Target, a Sigma 54 modulation protein / S30EA ribosomal protein from an unclassified Candidatus Accumulibacter (possibly one domain of it): MRMKIQIQIQVISLPRAAALRRHASAQIKAALLRFPDIVESVSVQLSDITGPDRGGVDKLCRTVIRFRHSALWLIEELGSDMHQVIDRAANRVQECVSRQASCRPT

Starting binder, a nanobody of 124 residues: QVQLVESGGGLVQAGDSLTLSCAASGRTSRLLAMGWFRQHPGKEREFVASILVFINFPYYADSVKGRFTISRDDVKNMVYLQMNSLKPEDTAVYYCAALDEDNATESGGEYDYWGQGTQVTVSS

Here is the predicted structure of the unmutated complex.
């Protein structure tokens, strides 16, 4: 039952990094649950891309999905609330993986 | 466009170590990943190792885990493959490859750029 998918999450200069890592890990695992055989790894970087003078939309989630045999897919989500950004990224991961599972004849 | 040039191949004995280098030049600022593939005689090219540029995260084929290490020097746009405990079955032409970010979001991530290859031969 347990999938052998490598998940790594890096948090860059954000408070409560451990909590963000746990949330991102849980959301990514949930997104991958139905497709255990086609994903080799998922790498996630969470960062703040603007300085204090800018405000607003400054939380970035960059997610790379490694499918079997080298195919890589990049998903980027940007927003003001990192939890919401992570949730949107995970939904797009699930959509991307579902599409690949239905479109890969071999 | 990106050009990749491998170096460091050669003839070695089983148990030896060897380091491959890959120099990237051109429009390298948008590279998502660089990696190494190899092709055994009469076989299709197979994945060896890759590194994600933005997060510096390595990934390895099961056959080389624990023996090979990929690393990157972002100042020099260099990627290295340190190959330890070499075996005769590691004999192959080794290719450097790179993936552009833009193609990863549109085309599903086939590697875009390839080097000419460098031969590694491991004798018993």
């Amino acid at each position: 039952m347990r999938m052998k998918i490598q998940i790594q999450i890096q948090v860059i200069s954000l408070p409560r990094a451990a909590a963000l890592r746990r949330h991102a890990s849980a959301q990514i695992k949930a997104a991958l649950l139905r497709f255990p055989d086609i994903v080799e790894s998922v790498s996630v970087q969470l960062s703040d891309i603007t300085g204090p003078d800018r405000g607003g939309v400054d939380k970035l989630c960059r997610t790379v999905i490694r499918f079997r045999h080298s195919a890589l897919w990049l998903i980027e989500e940007l927003g003001s609330d990192m939890h919401q950004v992570i949730d949107r990224a995970a939904n797009r991961v699930q959509e991307c993986v579902s599409r690949q599972a239905s479109c890969r004849p071999t | 466009q990106v050009q990749l040039v491998e170096s460091g191949g050669g003839l070695v004995q089983a148990g030896d170590s060897l380091t491959l280098s890959c120099a990237a030049s051109g429009r390298t600022s948008r590279l998502l990943a660089m990696g190494w593939f190899r092709q055994h005689p009469g076989k299709e090219r197979e994945f060896v190792a890759s590194i994600l540029v933005f997060i510096n995260f390595p990934y390895y084929a099961d056959s080389v885990k624990g023996r090979f290490t990929i690393s990157r020097d972002d100042v020099k746009n260099m990627v290295y493959l340190q190959m330890n405990s070499l075996k005769p079955e590691d004999t192959a032409v080794y290719y450097c490859a790179a993936l552009d970010e833009d193609n990863a979001t549109e085309s599903g991530g086939e590697y875009d750029y390839w080097g000419q290859g460098t031969q590694v031969t491991v004798s018993s």

The site lay along the target's β-strands, where hydrophobic V64, L72 and L74 sat among charged R62 and R66 and polar Q6, Q8, Q10, S41 and Q45. The nanobody met it mainly with CDR2 and CDR3. Residues are numbered sequentially along each chain, not by an antibody scheme.

All structures and binding effects here are model predictions, and experiments might show something different. At each step, mutations were made in the incumbent, the best design so far, and judged against it.

## Step 1: L32F and E101T

The mutations L32F in CDR1 and E101T in CDR3 came out far behind in the prediction. L32 had rested against the target's V64, while E101 had formed a salt bridge with R62 and touched L74. The variant could not be placed reliably on the target. Crowding by phenylalanine or loss of the charge pair could have been responsible.

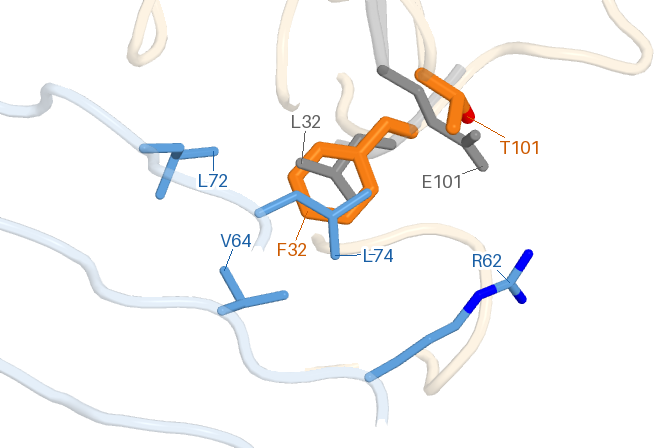
L32F and E101T near the target's R62, V64, L72 and L74, with old side chains in gray, new ones in orange and target residues in blue. Throughout, dashed lines are the polar contacts of just the one model drawn; the text goes by what most predictions agree on, which may be fewer bonds.

## Step 2: F57I

F57I, in CDR2, was predicted to be helpful and gave a new incumbent. Phenylalanine had lain against the target's Q6 and Q8. Isoleucine kept only Q8, while the framework's F47 gained contact with target S70. The smaller side chain may have let the nanobody settle more comfortably, though the contacts offered no clear explanation.

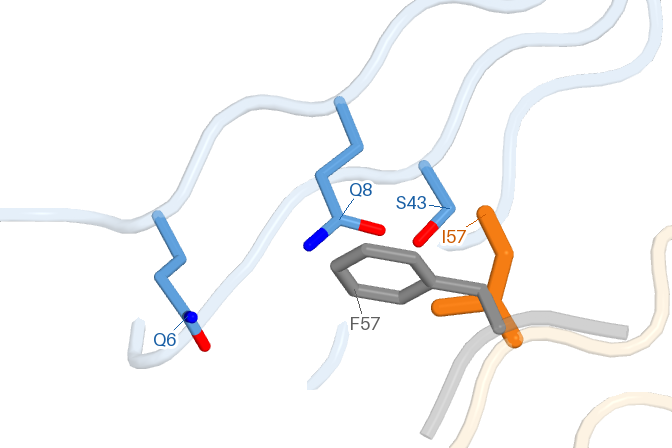
F57I with the target's Q6, Q8 and S43.

## Step 3: L52D and T105S

With L52D in CDR2 and T105S in CDR3, the nanobody was predicted to bind far more weakly. L52 had covered the target's V64 and T105 had touched L74, but now no dependable binding mode emerged. Burying a carboxylate against valine is costly, which made L52D the likelier cause, although it was not tested alone.

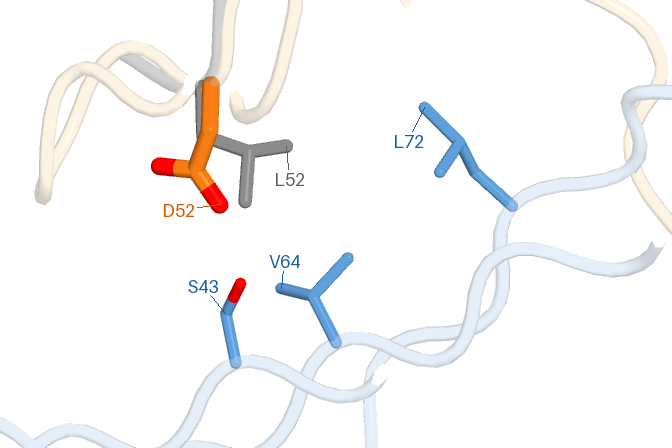
L52D with the target's S43, V64 and L72.

## Step 4: G109V

G109V, in CDR3, was predicted to be very harmful. The backbone of G109 had been hydrogen-bonded to that of target L72, and with valine the model found no convincing complex. Glycine allows close approach and unusual backbone angles, either of which this pairing may have required.

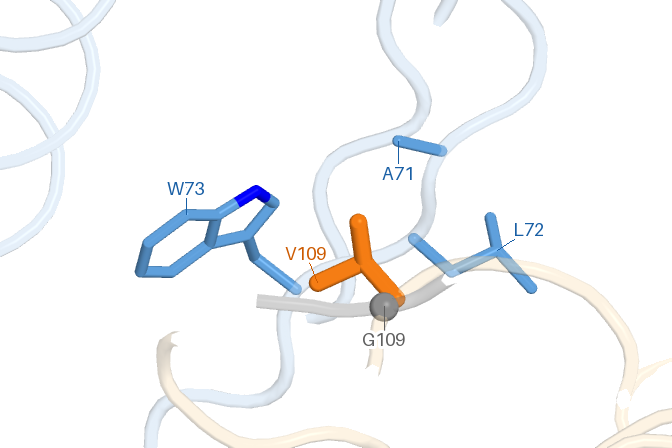
G109V with the target's A71, L72 and W73.

## Step 5: I57Y and S107L

The pair I57Y and S107L, in CDR2 and CDR3, fell far behind in the prediction. Tyrosine kept the contact with target Q8 and added a hydrogen bond to Q6, while leucine, like serine, only grazed W73. The binder's I55 shifted from target Q45 to S43. These changes did not explain so large a loss, but showed that an added hydrogen bond need not mean a better design.

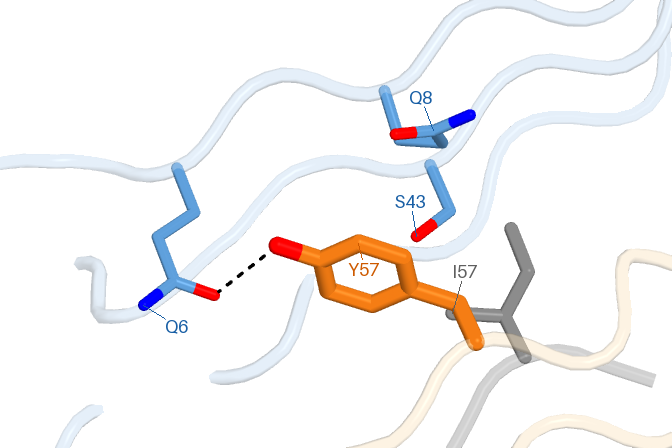
I57Y with the target's Q6, Q8 and S43.

## Step 6: E101W

The CDR3 mutation E101W was predicted to weaken binding greatly. Glutamate had paired with the target's R62 and touched L74, though it also lay near the like-charged E76. The tryptophan variant had no trustworthy placement. Together with step 1, this suggested that the salt bridge was worth more than any repulsion cost, although the bulk of the ring may also have mattered.

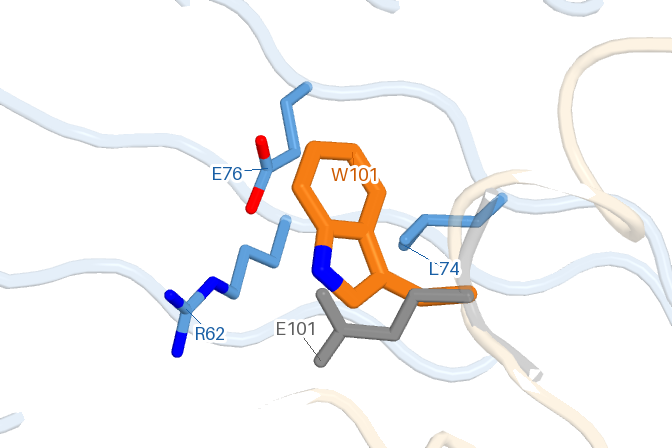
E101W with the target's R62, L74 and E76.

## Step 7: T105R and S107K

T105R and S107K, both in CDR3, came out ahead in the prediction and were carried forward. Arginine gave up threonine's contact with target L74 for a salt bridge to E76, despite approaching the positive R62. Lysine merely brushed W73, as serine had. The new charge pair was the plausible source of the gain, but the mutations were not separated.

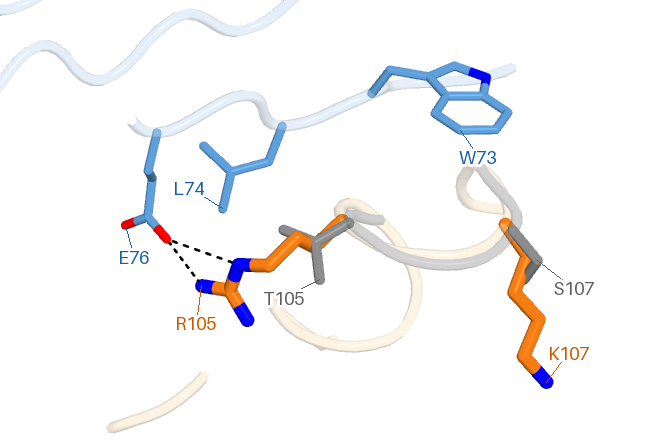
T105R and S107K with the target's W73, L74 and E76.

## Step 8: S50E and Y59K

Together, the CDR2 mutations S50E and Y59K were predicted to be harmful. S50 had hydrogen-bonded to the target's R66, and in the incumbent Y59 had hydrogen-bonded to E40 and lain against both E40 and R66. Glutamate now made a salt bridge with R66 and lysine one with E40, but the lysine also sat near R66's positive charge.

Elsewhere, the binder's F54 lost target R62, I55 moved from Q45 to S43, and R105 gained L74. Repulsion and the cost of stripping water from charged groups may have outweighed the new pairs.

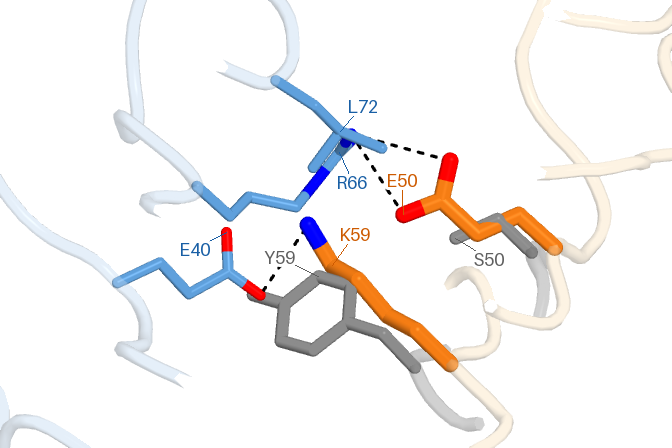
S50E and Y59K with the target's E40, R66 and L72.

## Step 9: F54T

The variant with F54T in CDR2 was predicted to bind much more weakly. The ring of F54 had spread across the target's Q45, R62 and V64, and its backbone had hydrogen-bonded to Q45. Threonine held no lasting contact, and the binder's L32 lost L74. A broad side chain appeared necessary to span these neighboring strands.

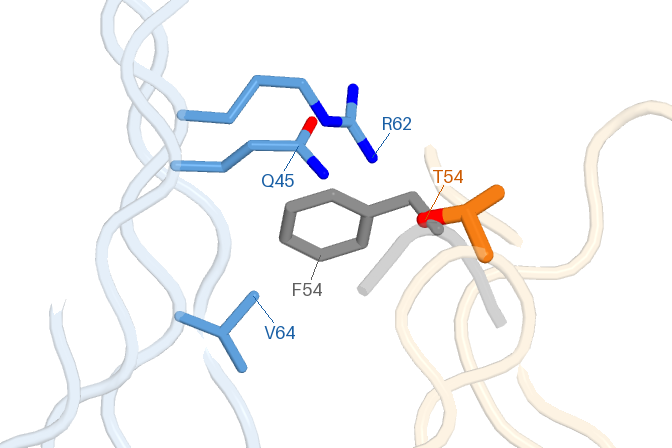
F54T with the target's Q45, R62 and V64.

## Step 10: L52F and I57E

Combining L52F and I57E in CDR2 put the design far behind in the prediction. Where leucine had touched only target V64, phenylalanine also reached S43, R66 and L72. Glutamate kept isoleucine's contact with Q8 and added a hydrogen bond to S43. The extra contacts did not account for the outcome; an oversized ring or a partly buried charge might have.

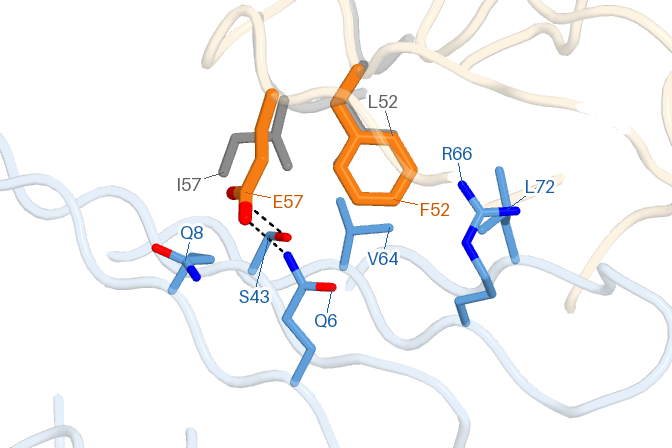
L52F and I57E with the target's Q6, Q8, S43, V64, R66 and L72.

## Step 11: Y59F

Y59F was predicted to be harmless but no improvement, so the incumbent stayed. Without its hydroxyl, this CDR2 residue lost the hydrogen bond to target E40 and lay against S41 and R66. The binder's S50 also lost its hydrogen bond to R66. The ring's contact with the arginine seemed to matter more than either bond.

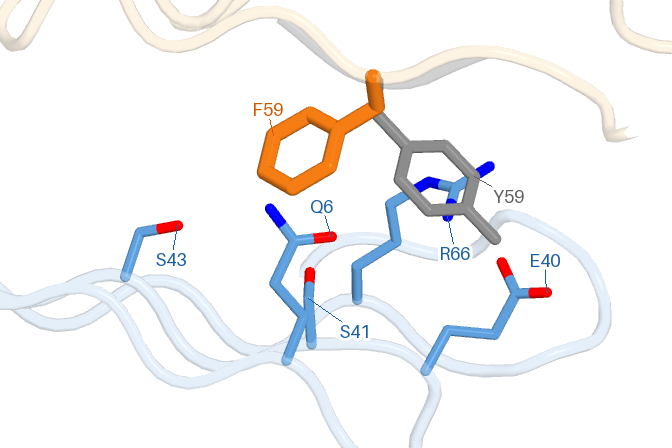
Y59F with the target's E40, S41 and R66.

## Step 12: L52K and A104W

The prediction put L52K in CDR2 with A104W in CDR3 far behind the incumbent. L52 had covered target V64, and A104 had shared a backbone hydrogen bond with L74. The variant's position on the target was left uncertain. A charge facing valine or a large ring beside the paired backbones could each have disrupted the fit.

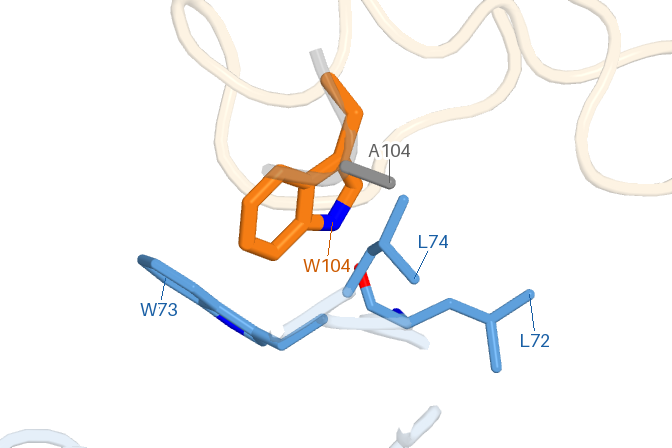
A104W with the target's L72, W73 and L74, the variant laid onto the earlier design's pose.

## Step 13: Y59F and E106Q

Y59F with the CDR3 mutation E106Q came out about level in the prediction and was not kept. F59 again retained target R66, while its bond to E40 and S50's bond to R66 disappeared; the framework's F47 gained contact with R66. Glutamine at 106 only skimmed W73, as glutamate had, suggesting that the glutamate's charge had contributed little.

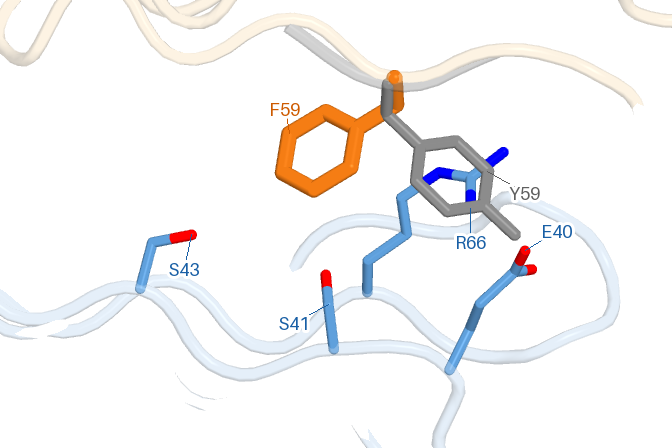
Y59F with the target's E40, S41, S43 and R66.

## Step 14: A104Y

On its own, A104Y was predicted to be strongly harmful. Tyrosine lay against the target's W73 and L74 and hydrogen-bonded to the L74 backbone, but alanine's backbone-to-backbone bond was gone. The binder's R105 also lost its salt bridge with E76, and L32 left V64. As may have happened with tryptophan, a large ring here probably displaced CDR3.

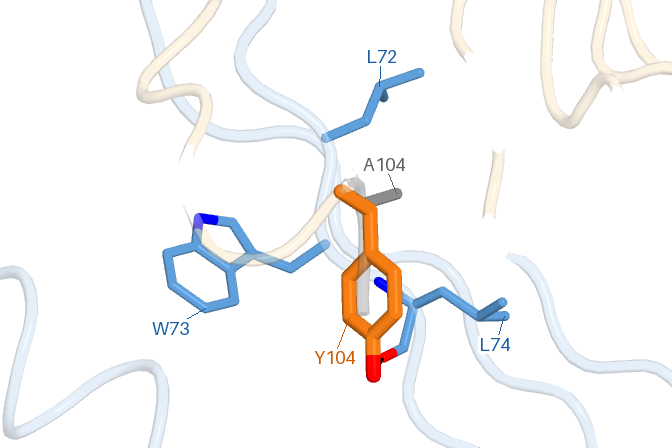
A104Y with the target's L72, W73 and L74.

## Step 15: L32V and R105N

Far weaker binding was predicted for L32V in CDR1 with R105N in CDR3. L32 had reached the target's V64 and L74, and R105 had paired with E76. The model could not dock the variant with any certainty. Valine shortened a hydrophobic side chain and asparagine removed a charge, but their separate effects were unknown.

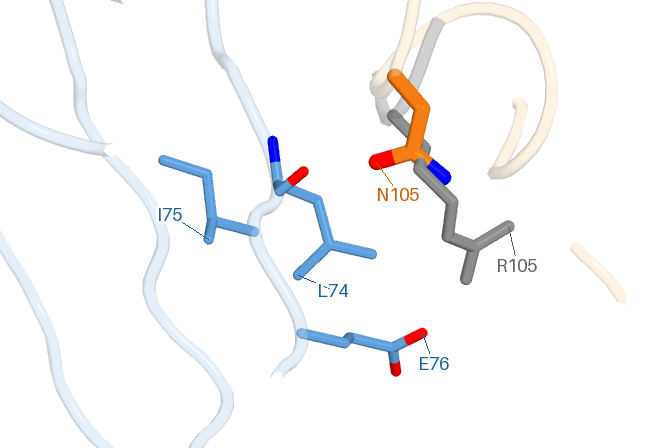
R105N with the target's L74, I75 and E76.

## Step 16: L52F and G109R

L52F and G109R together were predicted to be very harmful. They replaced the CDR2 leucine over target V64 and the CDR3 glycine bonded to L72, and no reliable complex resulted. Both added bulk, and the earlier result with G109V suggested that losing the glycine might alone have been enough.

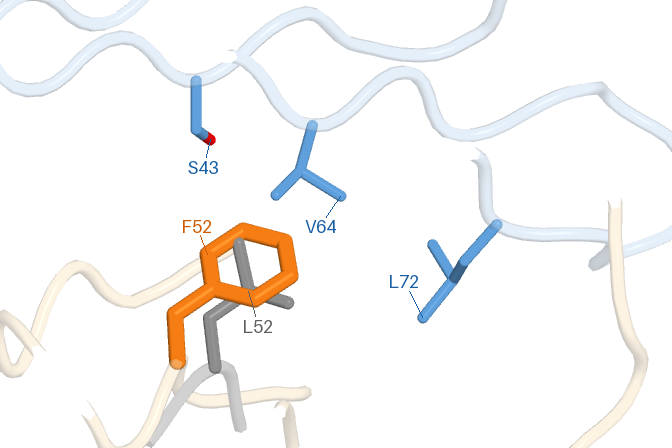
L52F with the target's S43, V64 and L72.

## Step 17: I57K and G109D

I57K with G109D came out far behind in the prediction. In CDR2, lysine kept only a faint contact with target Q8. In CDR3, aspartate lost glycine's backbone bond to L72 and just brushed A71, while R105 gained contact with L74. Although I57K may have contributed, the result again fitted a need for glycine at 109.

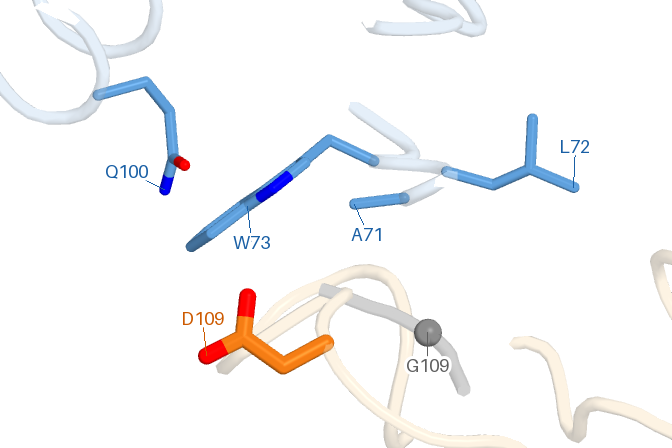
G109D with the target's A71, L72, W73 and Q100.

## Step 18: E106D and G108S

With E106D and G108S in CDR3, the nanobody was predicted to bind more tightly, and it became the incumbent. E106 had only grazed target W73, whereas D106 made a backbone hydrogen bond with L74 and a salt bridge with R92, on a helix. S108 settled against W73, which glycine had hardly reached. The pair may have seated the loop better along the strand, though neither mutation could be credited alone.

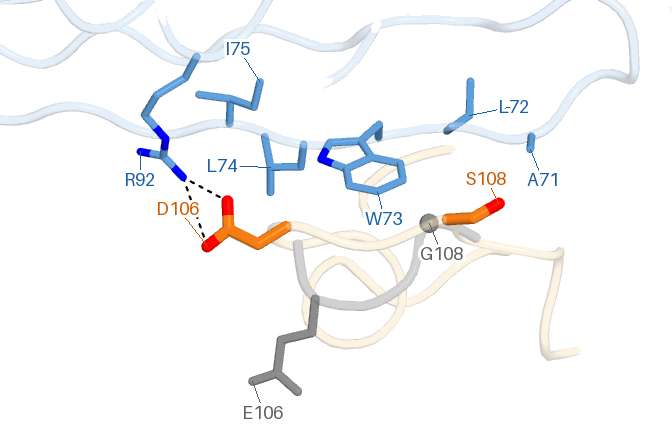
E106D and G108S with the target's L72, W73, L74 and R92.

## Step 19: K107Y

K107Y, in CDR3, was predicted to be harmful. Lysine had lain at the fringe of the target's L72 and W73. Tyrosine instead met F67, H69 and Q100, with a backbone hydrogen bond to H69. The binder's R105 traded its salt bridge with E76 for contact with W73, and D106 lost both L74 and R92. The ring apparently favored a different pose at the expense of its neighbors' interactions.

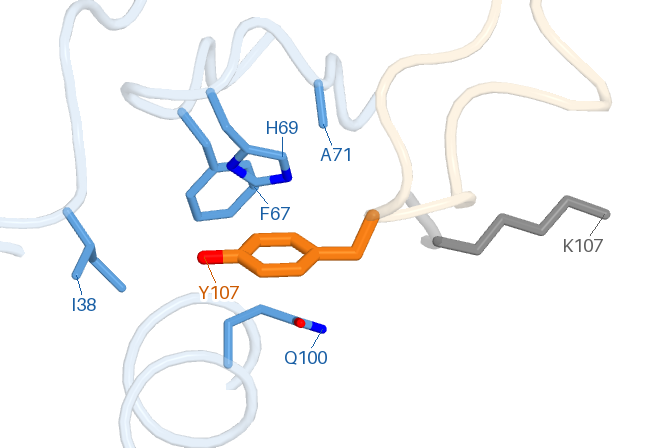
K107Y with the target's F67, H69 and Q100, the old binder laid onto the new pose.

## The resulting design

The best design was that of step 18, carrying F57I, T105R, E106D, S107K and G108S. It came out far ahead of the starting nanobody in the prediction, with a confidently modelled interface.

Final sequence: QVQLVESGGGLVQAGDSLTLSCAASGRTSRLLAMGWFRQHPGKEREFVASILVFINIPYYADSVKGRFTISRDDVKNMVYLQMNSLKPEDTAVYYCAALDEDNARDKSGEYDYWGQGTQVTVSS

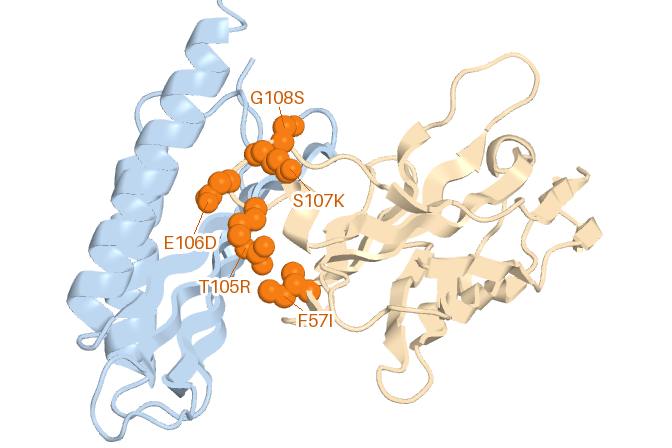
The final complex, with the target in pale blue, the binder in pale orange and side chains that differ from the start as orange spheres.

## What this target wants

The predictions favored hydrophobic cover for the target's V64, L72 and L74, supplied by the binder's L32, L52, F54 and L99. The broad ring of F54 had direct support, while the leucines at 32 and 52 were changed only in pairs and L99 was untested. Isoleucine was preferred to phenylalanine at 57, and either tyrosine or phenylalanine served at 59, against target R66.

In CDR3, they favored backbone hydrogen bonds to the target's L72 and L74, with glycine at 109 and a small residue such as alanine at 104. Around these, the best design matched binder E101 to target R62, R105 to E76 and D106 to R92, and set S108 against W73.

The changes to avoid, by the same predictions, were large rings at 101, 104 or 107, a small side chain at 54, any of the tested replacements of G109, and probably charge or extra bulk at 52. New contacts tended not to pay when they displaced existing ones.